# Editing a helical minibinder against a ribonuclease P protein

The binder covered a surface of the ribonuclease P protein component from Marispirochaeta formed by a helix, the strands beside it and nearby loops. This surface combined exposed hydrophobic side chains with several arginines. The binder had 81 residues and faced it mainly with its second helix.

Target sequence: MRKSPTSLSRDERLRRRGDITSLFAAGKSVSGGALRLVYRSNGSDTSRLLVTLRRKFGTAVERNRARRLVKEAYRIQKSNIRSGYDIGFVVYQKSMSYTETAEAMLSLLKRAGLYEN

Starting binder: SLEEIFEELKEIKESAGNPEELIQFVMEVRIELGDYDEEIGKKAAKEAAKLLKKYEKGEISLKEVLKELEKKLEELYKENQ

The predicted pose of the binder on its target:
């Protein structure tokens, strides 16, 4: 089955400083080594995504690739992810394939109770 | 570790930090201390976020934010000796 185009809408991106700090100050967290998931209910119908990296993750090229992979994995799976949450992924491991990224993400979403089969 | 968080705070103070660095710091405090103890990580990140919010409202200076953060982290360090 094909997915609709393309990038996440503005409503699906967590970008405001206050919202980002609130997510990390109040959110629940699960870690799988390669990724960490931080999440909290946001009181709306739309989930919002932040992708960030651990301190001193790597080069600009490595950082951009990691963000792209996580955003793509999220976008492909988002129809199975509960709405109404602010969701942050922190990337720890460099040089993951798309498949490794998607599997790590799915595992964390299931542990957090955010994935709907 | 807590020691790594103190070193990062010192680096921010020495570089005349900016709000984007403080947002990154809130995230890193939660991550690093949360790996050690989830409740301590949340408490520390909540205090850091509160101070950053006061800064954005113009109620305190960036220098005051950094000073208060250092104080709060030192208190947490002593409580967990």
């Amino acid at each position: 089955m094909r997915k609709s185009p393309t990038s996440l809408s503005r409503d699906e991106r967590l970008r405001r400083r206050g919202d980002i700090t609130s997510l990390f100050a109040a959110g629940k967290s699960v870690s799988g080594g390669a990724l960490r998931l931080v999440y909290r209910s946001n009181g709306s119908d739309t989930s919002r995504l932040l992708v960030t990296l651990r301190r001193k993750f790597g080069t600009a090229v490595e950082r951009n690739r990691a963000r792209r992979l996580v955003k793509e994995a999220y976008r492909i799976q988002k129809s199975n992810i509960r709405s109404g949450y602010d969701i942050g992924f922190v990337v720890y491991q460099k040089s993951m394939s798309y498949t490794e990224t998607a599997e790590a993400m799915l595992s964390l979403l299931k542990r957090a109770g955010l994935y709907e089969n | 570790s807590l020691e790594e968080i103190f070193e990062e705070l010192k680096e921010i103070k020495e570089s005349a930090g900016n709000p984007e660095e403080l947002i990154q710091f809130v995230m890193e405090v939660r991550i690093e201390l949360g790996d050690y103890d989830e409740e301590i990580g949340k408490k520390a990140a909540k205090e850091a976020a509160k101070l950053l919010k006061k800064y954005e409202k113009g109620e305190i200076s960036l220098k005051e934010v950094l000073k208060e953060l250092e104080k709060k982290l030192e208190e947490l360090y002593k409580e967990n000796q």

All structures and binding effects described here came from computation, and none was measured. Each variant was built from, and compared with, the best design up to that point, called the reference.

In the starting model, binder Ile23, Val26, Met27 and Ile31 lay along the target's helix and strands. Binder Arg30 hydrogen-bonded to the target backbone, while Glu8, Asp35 and Glu56 paired with target Arg55, Arg36 and Arg17, respectively.

## Glu38Pro and Glu56Arg

Glu38Pro with Glu56Arg was predicted to impair binding. Both positions lay in binder helix 3, where Glu38 had grazed target Gly27 and Ser29, and Glu56 had formed a salt bridge with target Arg17. The variant could not be placed reliably on the target. Proline can disturb a helix and arginine would repel Arg17, so either edit may have contributed.

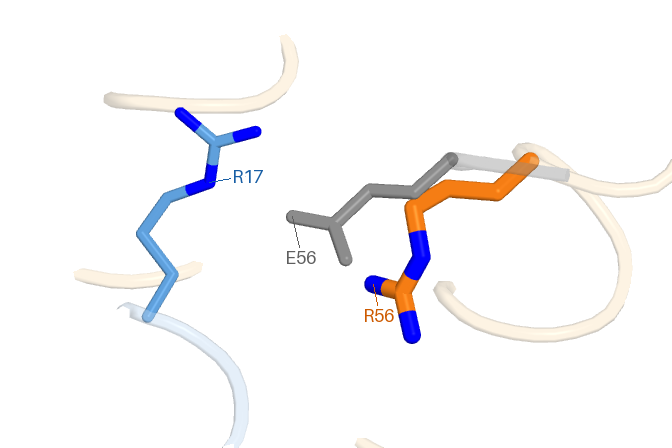
Glu56Arg near target Arg17, with the old side chain in gray, the new one in orange and target residues in blue. Only one of the repeated predictions is pictured each time, with dashes for its possible hydrogen bonds; the text goes by what most predictions agree on, which may be fewer bonds.

## Gln24Trp and Arg30Met

The variant carrying Gln24Trp and Arg30Met, both in helix 2, ranked far lower. Binder Gln24 had only brushed target Thr52 and Leu53, whereas Arg30 had rested on target Phe24 and hydrogen-bonded to the backbone of Phe24 and Gly27. No dependable binding mode emerged. Methionine cannot donate those bonds, though the bulky tryptophan may also have interfered.

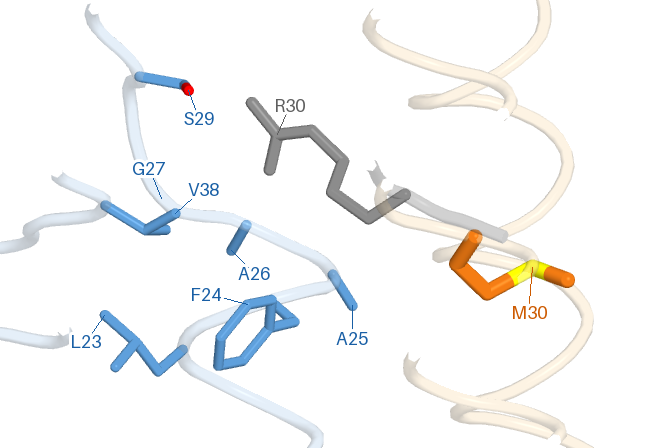
Arg30Met near target Phe24, Gly27 and Ser29, with the variant laid onto the earlier design's pose.

## Lys42Leu

Lys42Leu was expected to enhance affinity and became the reference. In binder helix 3, lysine had skimmed target Ala25, Ala26 and Gly27, while leucine settled against Ala26. A nonpolar side chain probably suited this small, uncharged patch better. Elsewhere, binder Asp35 gained a hydrogen bond to target Tyr92, although binder Ala45 lost its contact with target Ala25 and binder Glu56 its salt bridge with target Arg17.

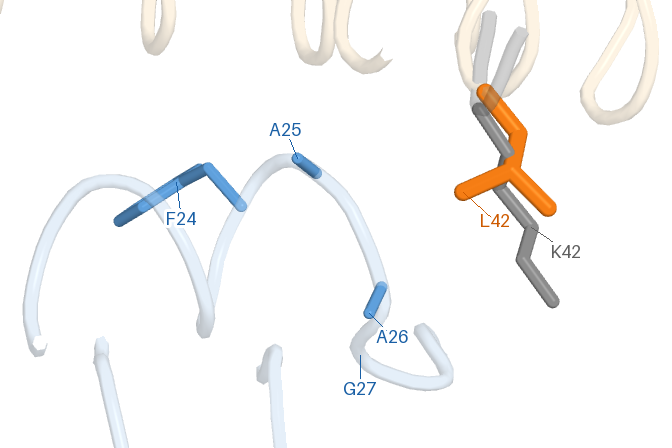
Lys42Leu beside target Phe24, Ala25, Ala26 and Gly27.

## Met27His

Met27His was predicted to impair binding severely. Methionine, in the middle of binder helix 2, had lain against target Phe24, and with histidine the binder's placement became uncertain. A rigid, polar ring was probably a poor substitute for a flexible, nonpolar chain on this hydrophobic surface.

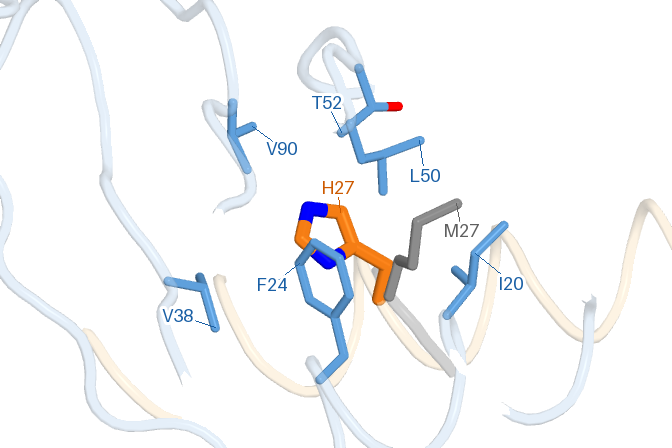
Met27His near target Ile20, Phe24, Leu50 and Thr52, with the variant laid onto the earlier design's pose.

## Pro19Ser and Met27Ser

Together, Pro19Ser and Met27Ser ranked much lower. At the start of helix 2, binder Ser19 made the same glancing contact with target Arg17 as proline had. Binder Ser27 still reached target Phe24; binder Val26 gained contact with target Thr21, and binder Glu8 stopped resting on target Arg55. Serine would cover less hydrophobic surface than methionine, a plausible cause, though the edits were not separated.

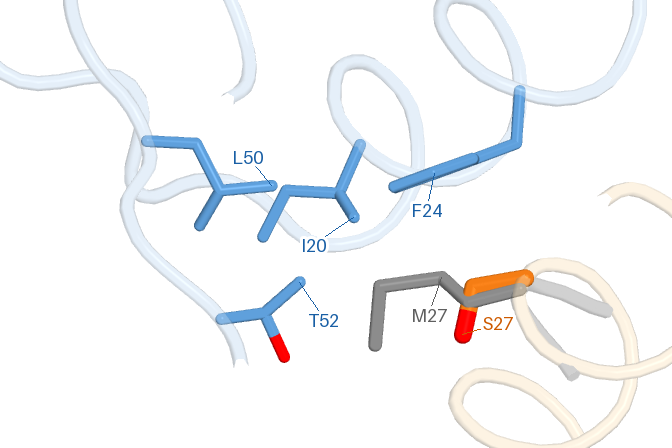
Met27Ser among target Ile20, Phe24, Leu50 and Thr52.

## Arg30Lys and Glu32Asn

A large drop in affinity was expected from Arg30Lys with Glu32Asn. In helix 2, binder Arg30 had bonded to the target backbone at Phe24 and Gly27, and binder Glu32 had formed a salt bridge with target Arg54. The modelled complex was no longer reliable. Lysine kept the charge but lacked arginine's flat guanidinium group, which can donate hydrogen bonds in several directions. Asparagine also removed a negative charge, leaving the cause ambiguous.

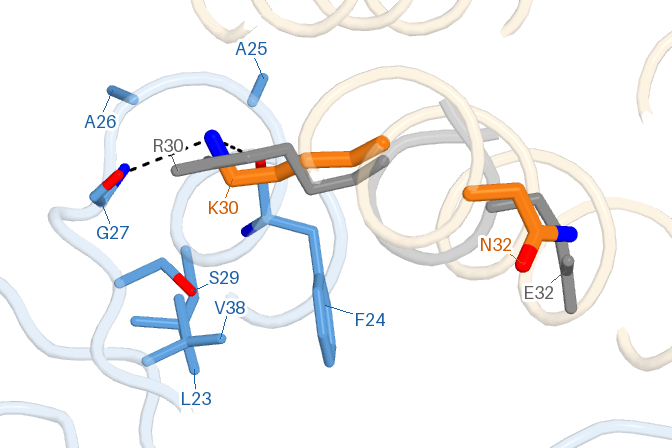
Arg30Lys and Glu32Asn, shown with target Phe24, Gly27, Ser29 and Val38.

## Glu20Asp and Ile31Val

Glu20Asp with Ile31Val was predicted to improve binding, and both edits were carried forward. Each shortened a side chain in helix 2. Binder Asp20 preserved the salt bridge to target Arg17, while binder Val31 stayed against target Val90 and Tyr92 but gave up isoleucine's contact with target Phe24. Shorter side chains may have let the helix seat more comfortably, though neither edit could be credited alone.

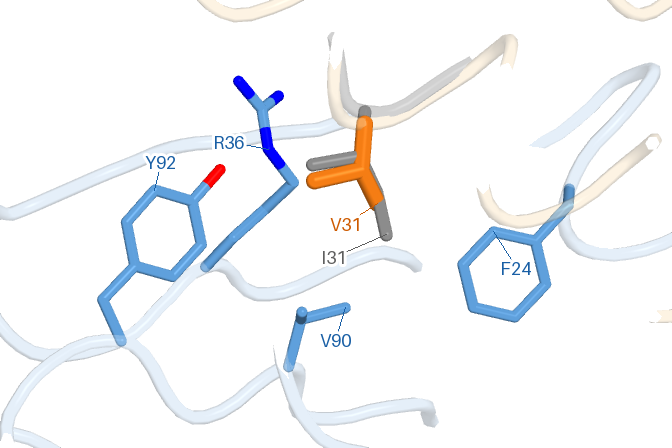
Ile31Val near target Phe24, Arg36, Val90 and Tyr92.

## Gly34Asp

Gly34Asp ranked far below the reference. Glycine in binder helix 2 had scarcely met target Arg36, whereas aspartate formed a salt bridge with it and a hydrogen bond to target Ser29. However, binder Asp35 lost its hydrogen bond and packing with target Tyr92, and binder Glu38 lost its salt bridge with Arg36. The added side chain seemed to disrupt an arrangement worth more than its own new bonds.

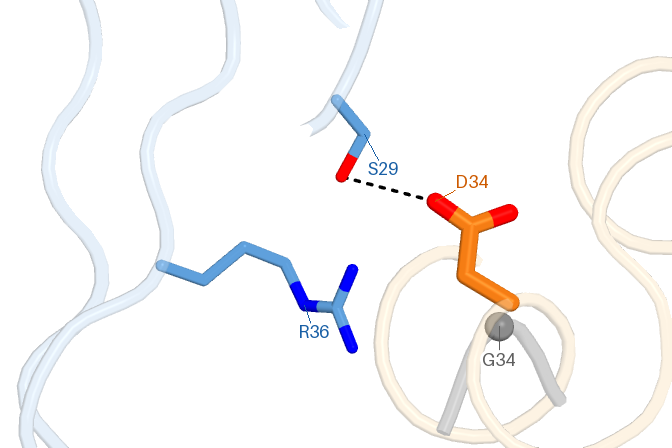
Gly34Asp beside target Ser29 and Arg36.

## Val31Leu

Val31Leu was expected to reduce affinity. Binder Val31 had nestled against target Val90 and Tyr92; leucine kept Val90 and reached target Phe24 and Arg36, but left Tyr92. Binder Asp35 also stopped leaning on Tyr92, while binder Glu28 gained a hydrogen bond to the backbone of target Arg55. The larger side chain may have shifted helix 2 away from the tyrosine.

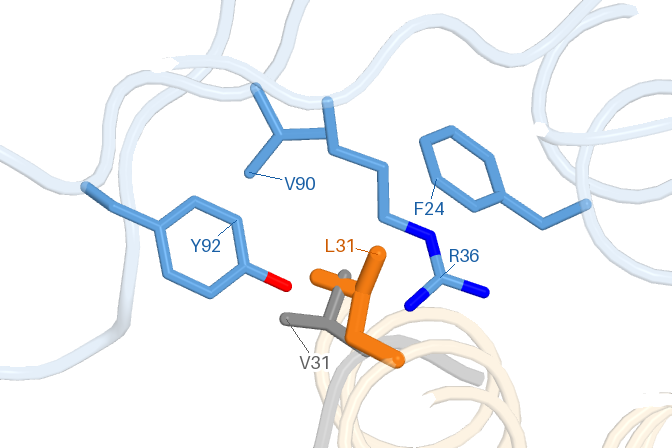
Val31Leu among target Phe24, Arg36, Val90 and Tyr92.

## Glu8Lys and Arg30Lys

Combining Glu8Lys with Arg30Lys was predicted to impair binding sharply. Glu8, in binder helix 1, had rested on target Arg55 and formed salt bridges with it and target Lys56. Binder Arg30 had again held the target backbone at Phe24 and Gly27. The variant found no convincing position, which could reflect repulsion at binder position 8, poorer hydrogen bonding at position 30, or both.

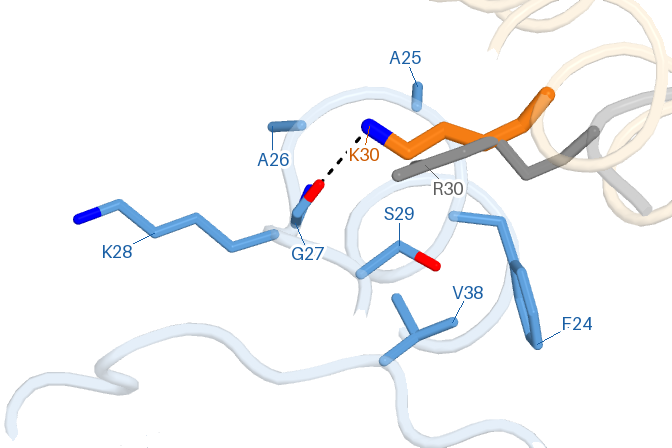
Arg30Lys near target Phe24, Gly27, Lys28 and Ser29.

## Arg30His and Asp35Ile

Arg30His plus Asp35Ile ranked much lower. Further along helix 2 from Arg30, binder Asp35 had formed a salt bridge with target Arg36 and both touched and hydrogen-bonded to target Tyr92. How the variant would sit remained unresolved. Histidine was probably too short to reproduce arginine's backbone bonds, and isoleucine could make neither of aspartate's polar interactions.

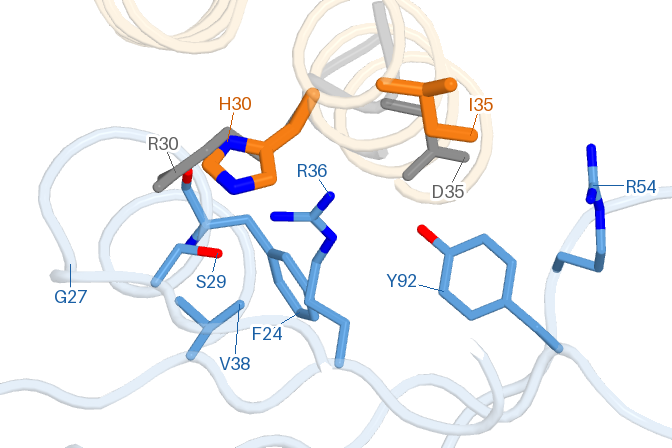
Arg30His and Asp35Ile near target Phe24, Gly27, Arg36 and Tyr92.

## Ile12Tyr and Pro19Arg

Weaker binding was predicted for Ile12Tyr with Pro19Arg. In binder helix 1, tyrosine lay against target Arg55 just as isoleucine had. Binder Arg19 pressed against target Arg17, which proline had only grazed, bringing positive charges together. Repulsion was a possible cause, but so was tyrosine's extra bulk.

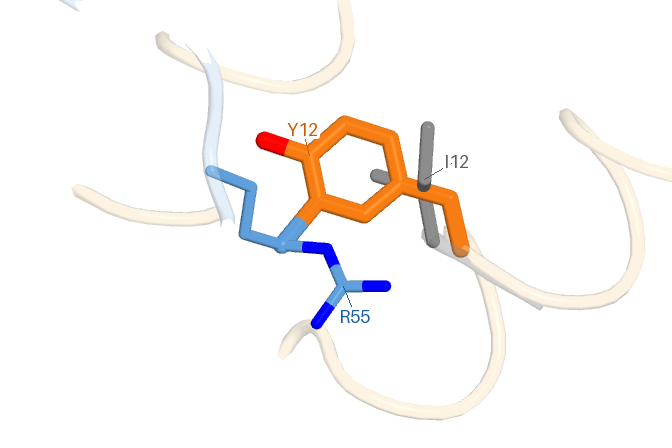
Ile12Tyr beside target Arg55, with the old binder laid onto the new pose.

## Pro19Ala and Glu32Arg

Pro19Ala with Glu32Arg was expected to enhance affinity greatly, making this variant the reference. Binder Ala19, like proline, scarcely reached target Arg17. Binder Glu32 had by then only skimmed target Arg55, and its replacement sat near target Arg54, a like-charge pairing that did not itself explain the gain. Meanwhile, binder Glu28 formed a salt bridge with Arg54, and binder Val31 came to rest against it. Removing a competing acid may have let Arg54 adopt this arrangement, though the alanine could also have contributed.

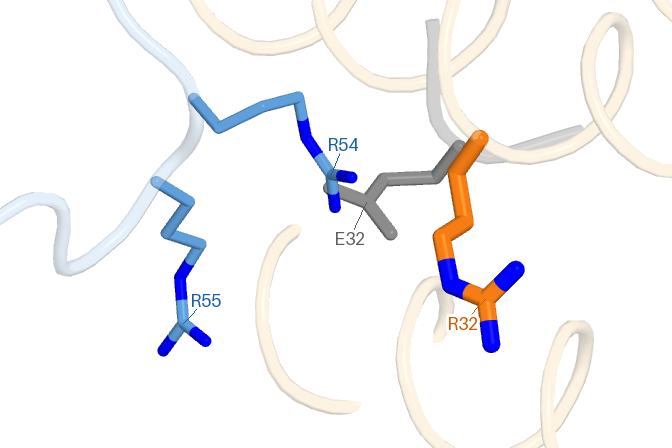
Glu32Arg near target Arg54 and Arg55.

## Glu8Phe

Glu8Phe ranked far lower. In this reference, binder Glu8 only brushed target Arg54 and Arg55, while phenylalanine lay against Arg55. Binder Glu11 gained salt bridges with target Arg55 and Lys56, and binder Ile23 met target Thr21. However, binder Ile12 lost Arg55 and binder Glu28 lost its bridge to Arg54. Even a loosely placed acid may have suited this basic loop better than an aromatic ring.

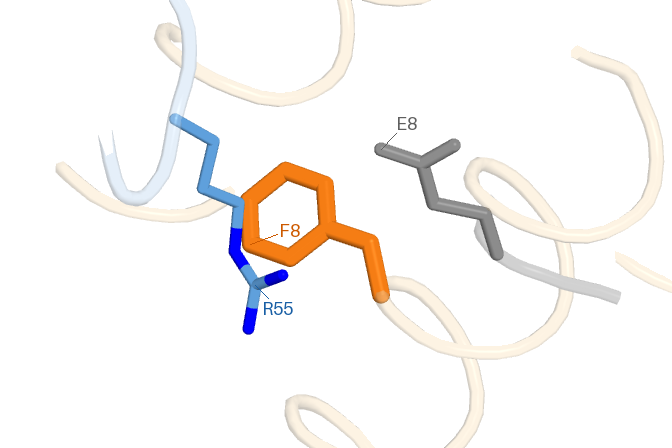
Glu8Phe beside target Arg55, with the old binder laid onto the new pose.

## Leu42Glu

Leu42Glu was predicted to impair binding. Binder Leu42 had covered target Ala26, but glutamate only skimmed Ala25, Ala26 and Gly27, much as the original lysine had. New contacts from binder Glu8 and Glu28 to target Arg55, and from binder Met27 to target Thr52, did not compensate. Either charge thus appeared less suitable here than a hydrophobic side chain.

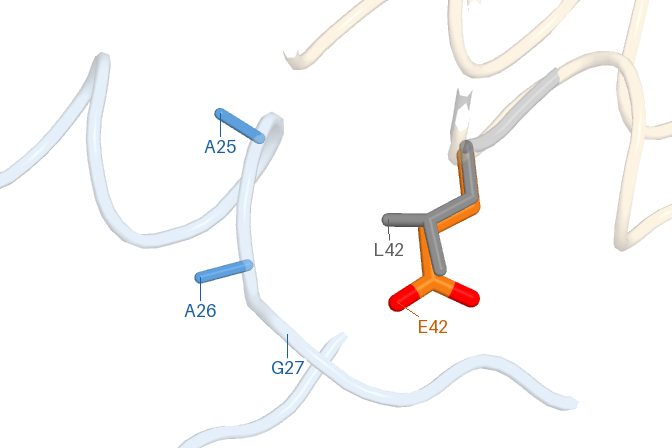
Leu42Glu beside target Ala25, Ala26 and Gly27.

## Glu8Phe and Glu14Lys

Glu8Phe with Glu14Lys, both in helix 1, was expected to reduce affinity substantially. Binder Phe8 made no lasting contact this time, and position 14 made none before or after. Binder Glu28 exchanged its salt bridge with target Arg54 for a hydrogen bond to the backbone of target Arg55. Since Glu8Phe alone had also lost that bridge and ranked far lower, it may have accounted for much of the effect.

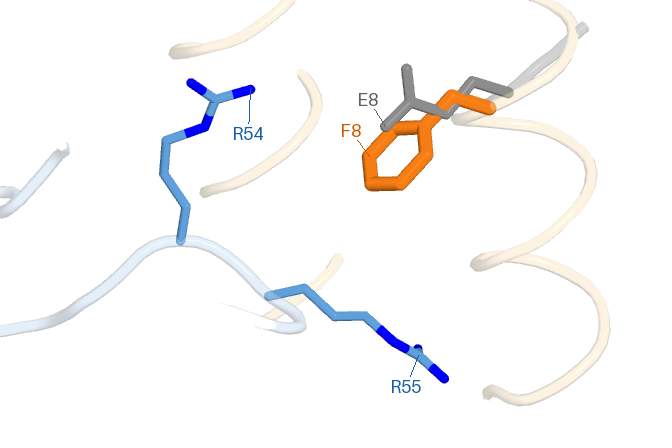
Glu8Phe near target Arg54 and Arg55.

## Glu8Tyr

Glu8Tyr ranked lower. Binder Glu8 had lightly touched target Arg54 and Arg55, while tyrosine grazed only Arg55. This small change in contacts explained little, but the loss of negative charge near the basic loop was common to every replacement tried here.

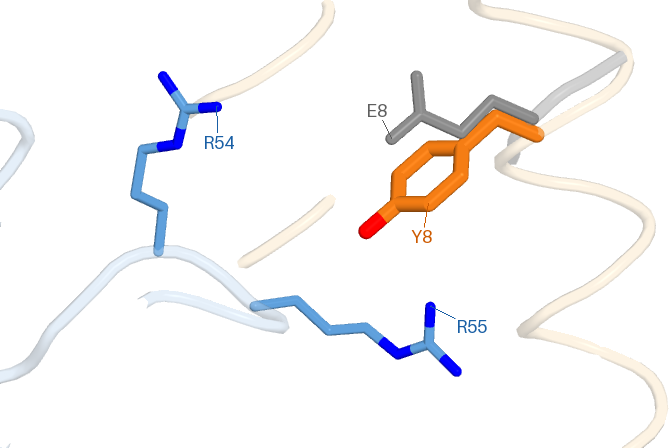
Glu8Tyr near target Arg54 and Arg55.

## Val26Ile and Tyr36Glu

Much weaker binding was predicted for Val26Ile with Tyr36Glu, both in helix 2. Binder position 26 remained marginally in touch with target Thr21 and Phe24, and binder position 36 had no persistent contact in either form. Binder Val31 lost target Arg54, and binder Asp35 stopped resting on target Tyr92. Binder Glu11 gained bridges to target Arg55 and Lys56, and binder Gln24 bonded to the backbone of target Leu53. The edited residues' own contacts offered no explanation, so the effect may have been indirect.

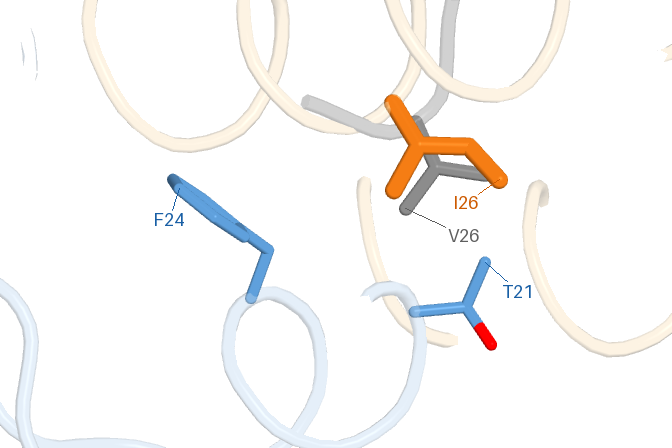
Val26Ile near target Thr21 and Phe24.

## Ile12Val and Leu52Lys

Ile12Val with Leu52Lys was expected to reduce affinity. Binder Val12 still lay against target Arg55, with which binder Glu11 gained a salt bridge. In helix 3, binder Lys52 touched and hydrogen-bonded to target Thr21, which leucine had hardly reached. These added contacts did not explain the decline; both edits may instead have cost hydrophobic packing within the binder.

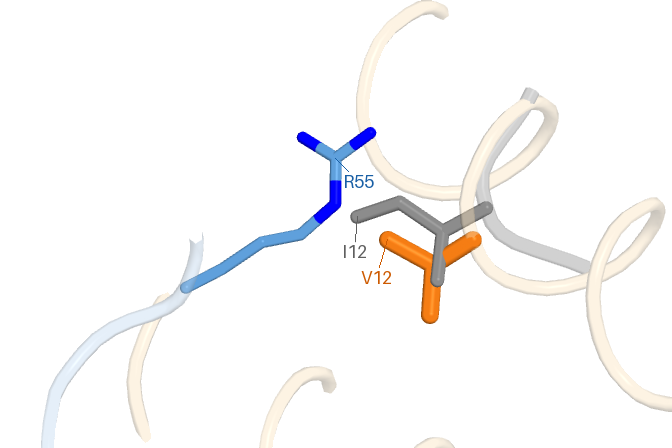
Ile12Val beside target Arg55.

## The resulting design

The best design carried Pro19Ala, Glu20Asp, Ile31Val, Glu32Arg and Lys42Leu. It ranked far above the starting binder, and its interface was predicted with confidence.

Final binder: SLEEIFEELKEIKESAGNADELIQFVMEVRVRLGDYDEEIGLKAAKEAAKLLKKYEKGEISLKEVLKELEKKLEELYKENQ

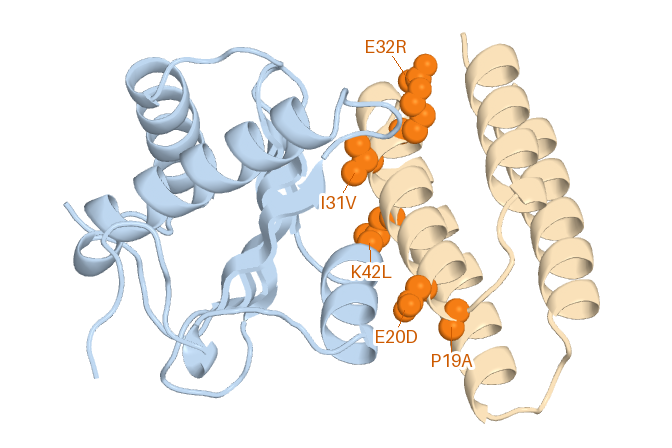
The whole final complex, with the target in pale blue, the binder in pale orange and side chains that differ from the start as orange spheres.

## What the predictions favored on this target

The predictions favored an interface carried by binder helix 2, with flexible, nonpolar Met27 against target Phe24 and compact Val31 beside target Val90 and Tyr92. Binder Arg30 bonded to the target backbone at Phe24 and Gly27. Every variant replacing it ranked far lower, although each carried another edit.

Around this center, the preferred design set acids against target arginines: binder Asp20 with Arg17, Glu28 with Arg54, Asp35 with Arg36 and Arg54, and Glu38 with Arg36. Binder Asp35 also hydrogen-bonded to target Tyr92. At the edges, binder Ile23 and Ile12 lay along target Arg17 and Arg55, respectively, while the predictions favored an acid at binder position 8 and leucine at position 42, over target Ala26.

The predictions argued against polar residues at binder position 27, leucine at 31, aspartate in place of Gly34, aromatic rings at 8 and charges at 42. Charge matching alone was an incomplete guide: Gly34Asp added a salt bridge and ranked far lower, while the variant placing binder Arg32 near target Arg54 ranked far higher. New contacts were best judged together with what happened to their neighbors.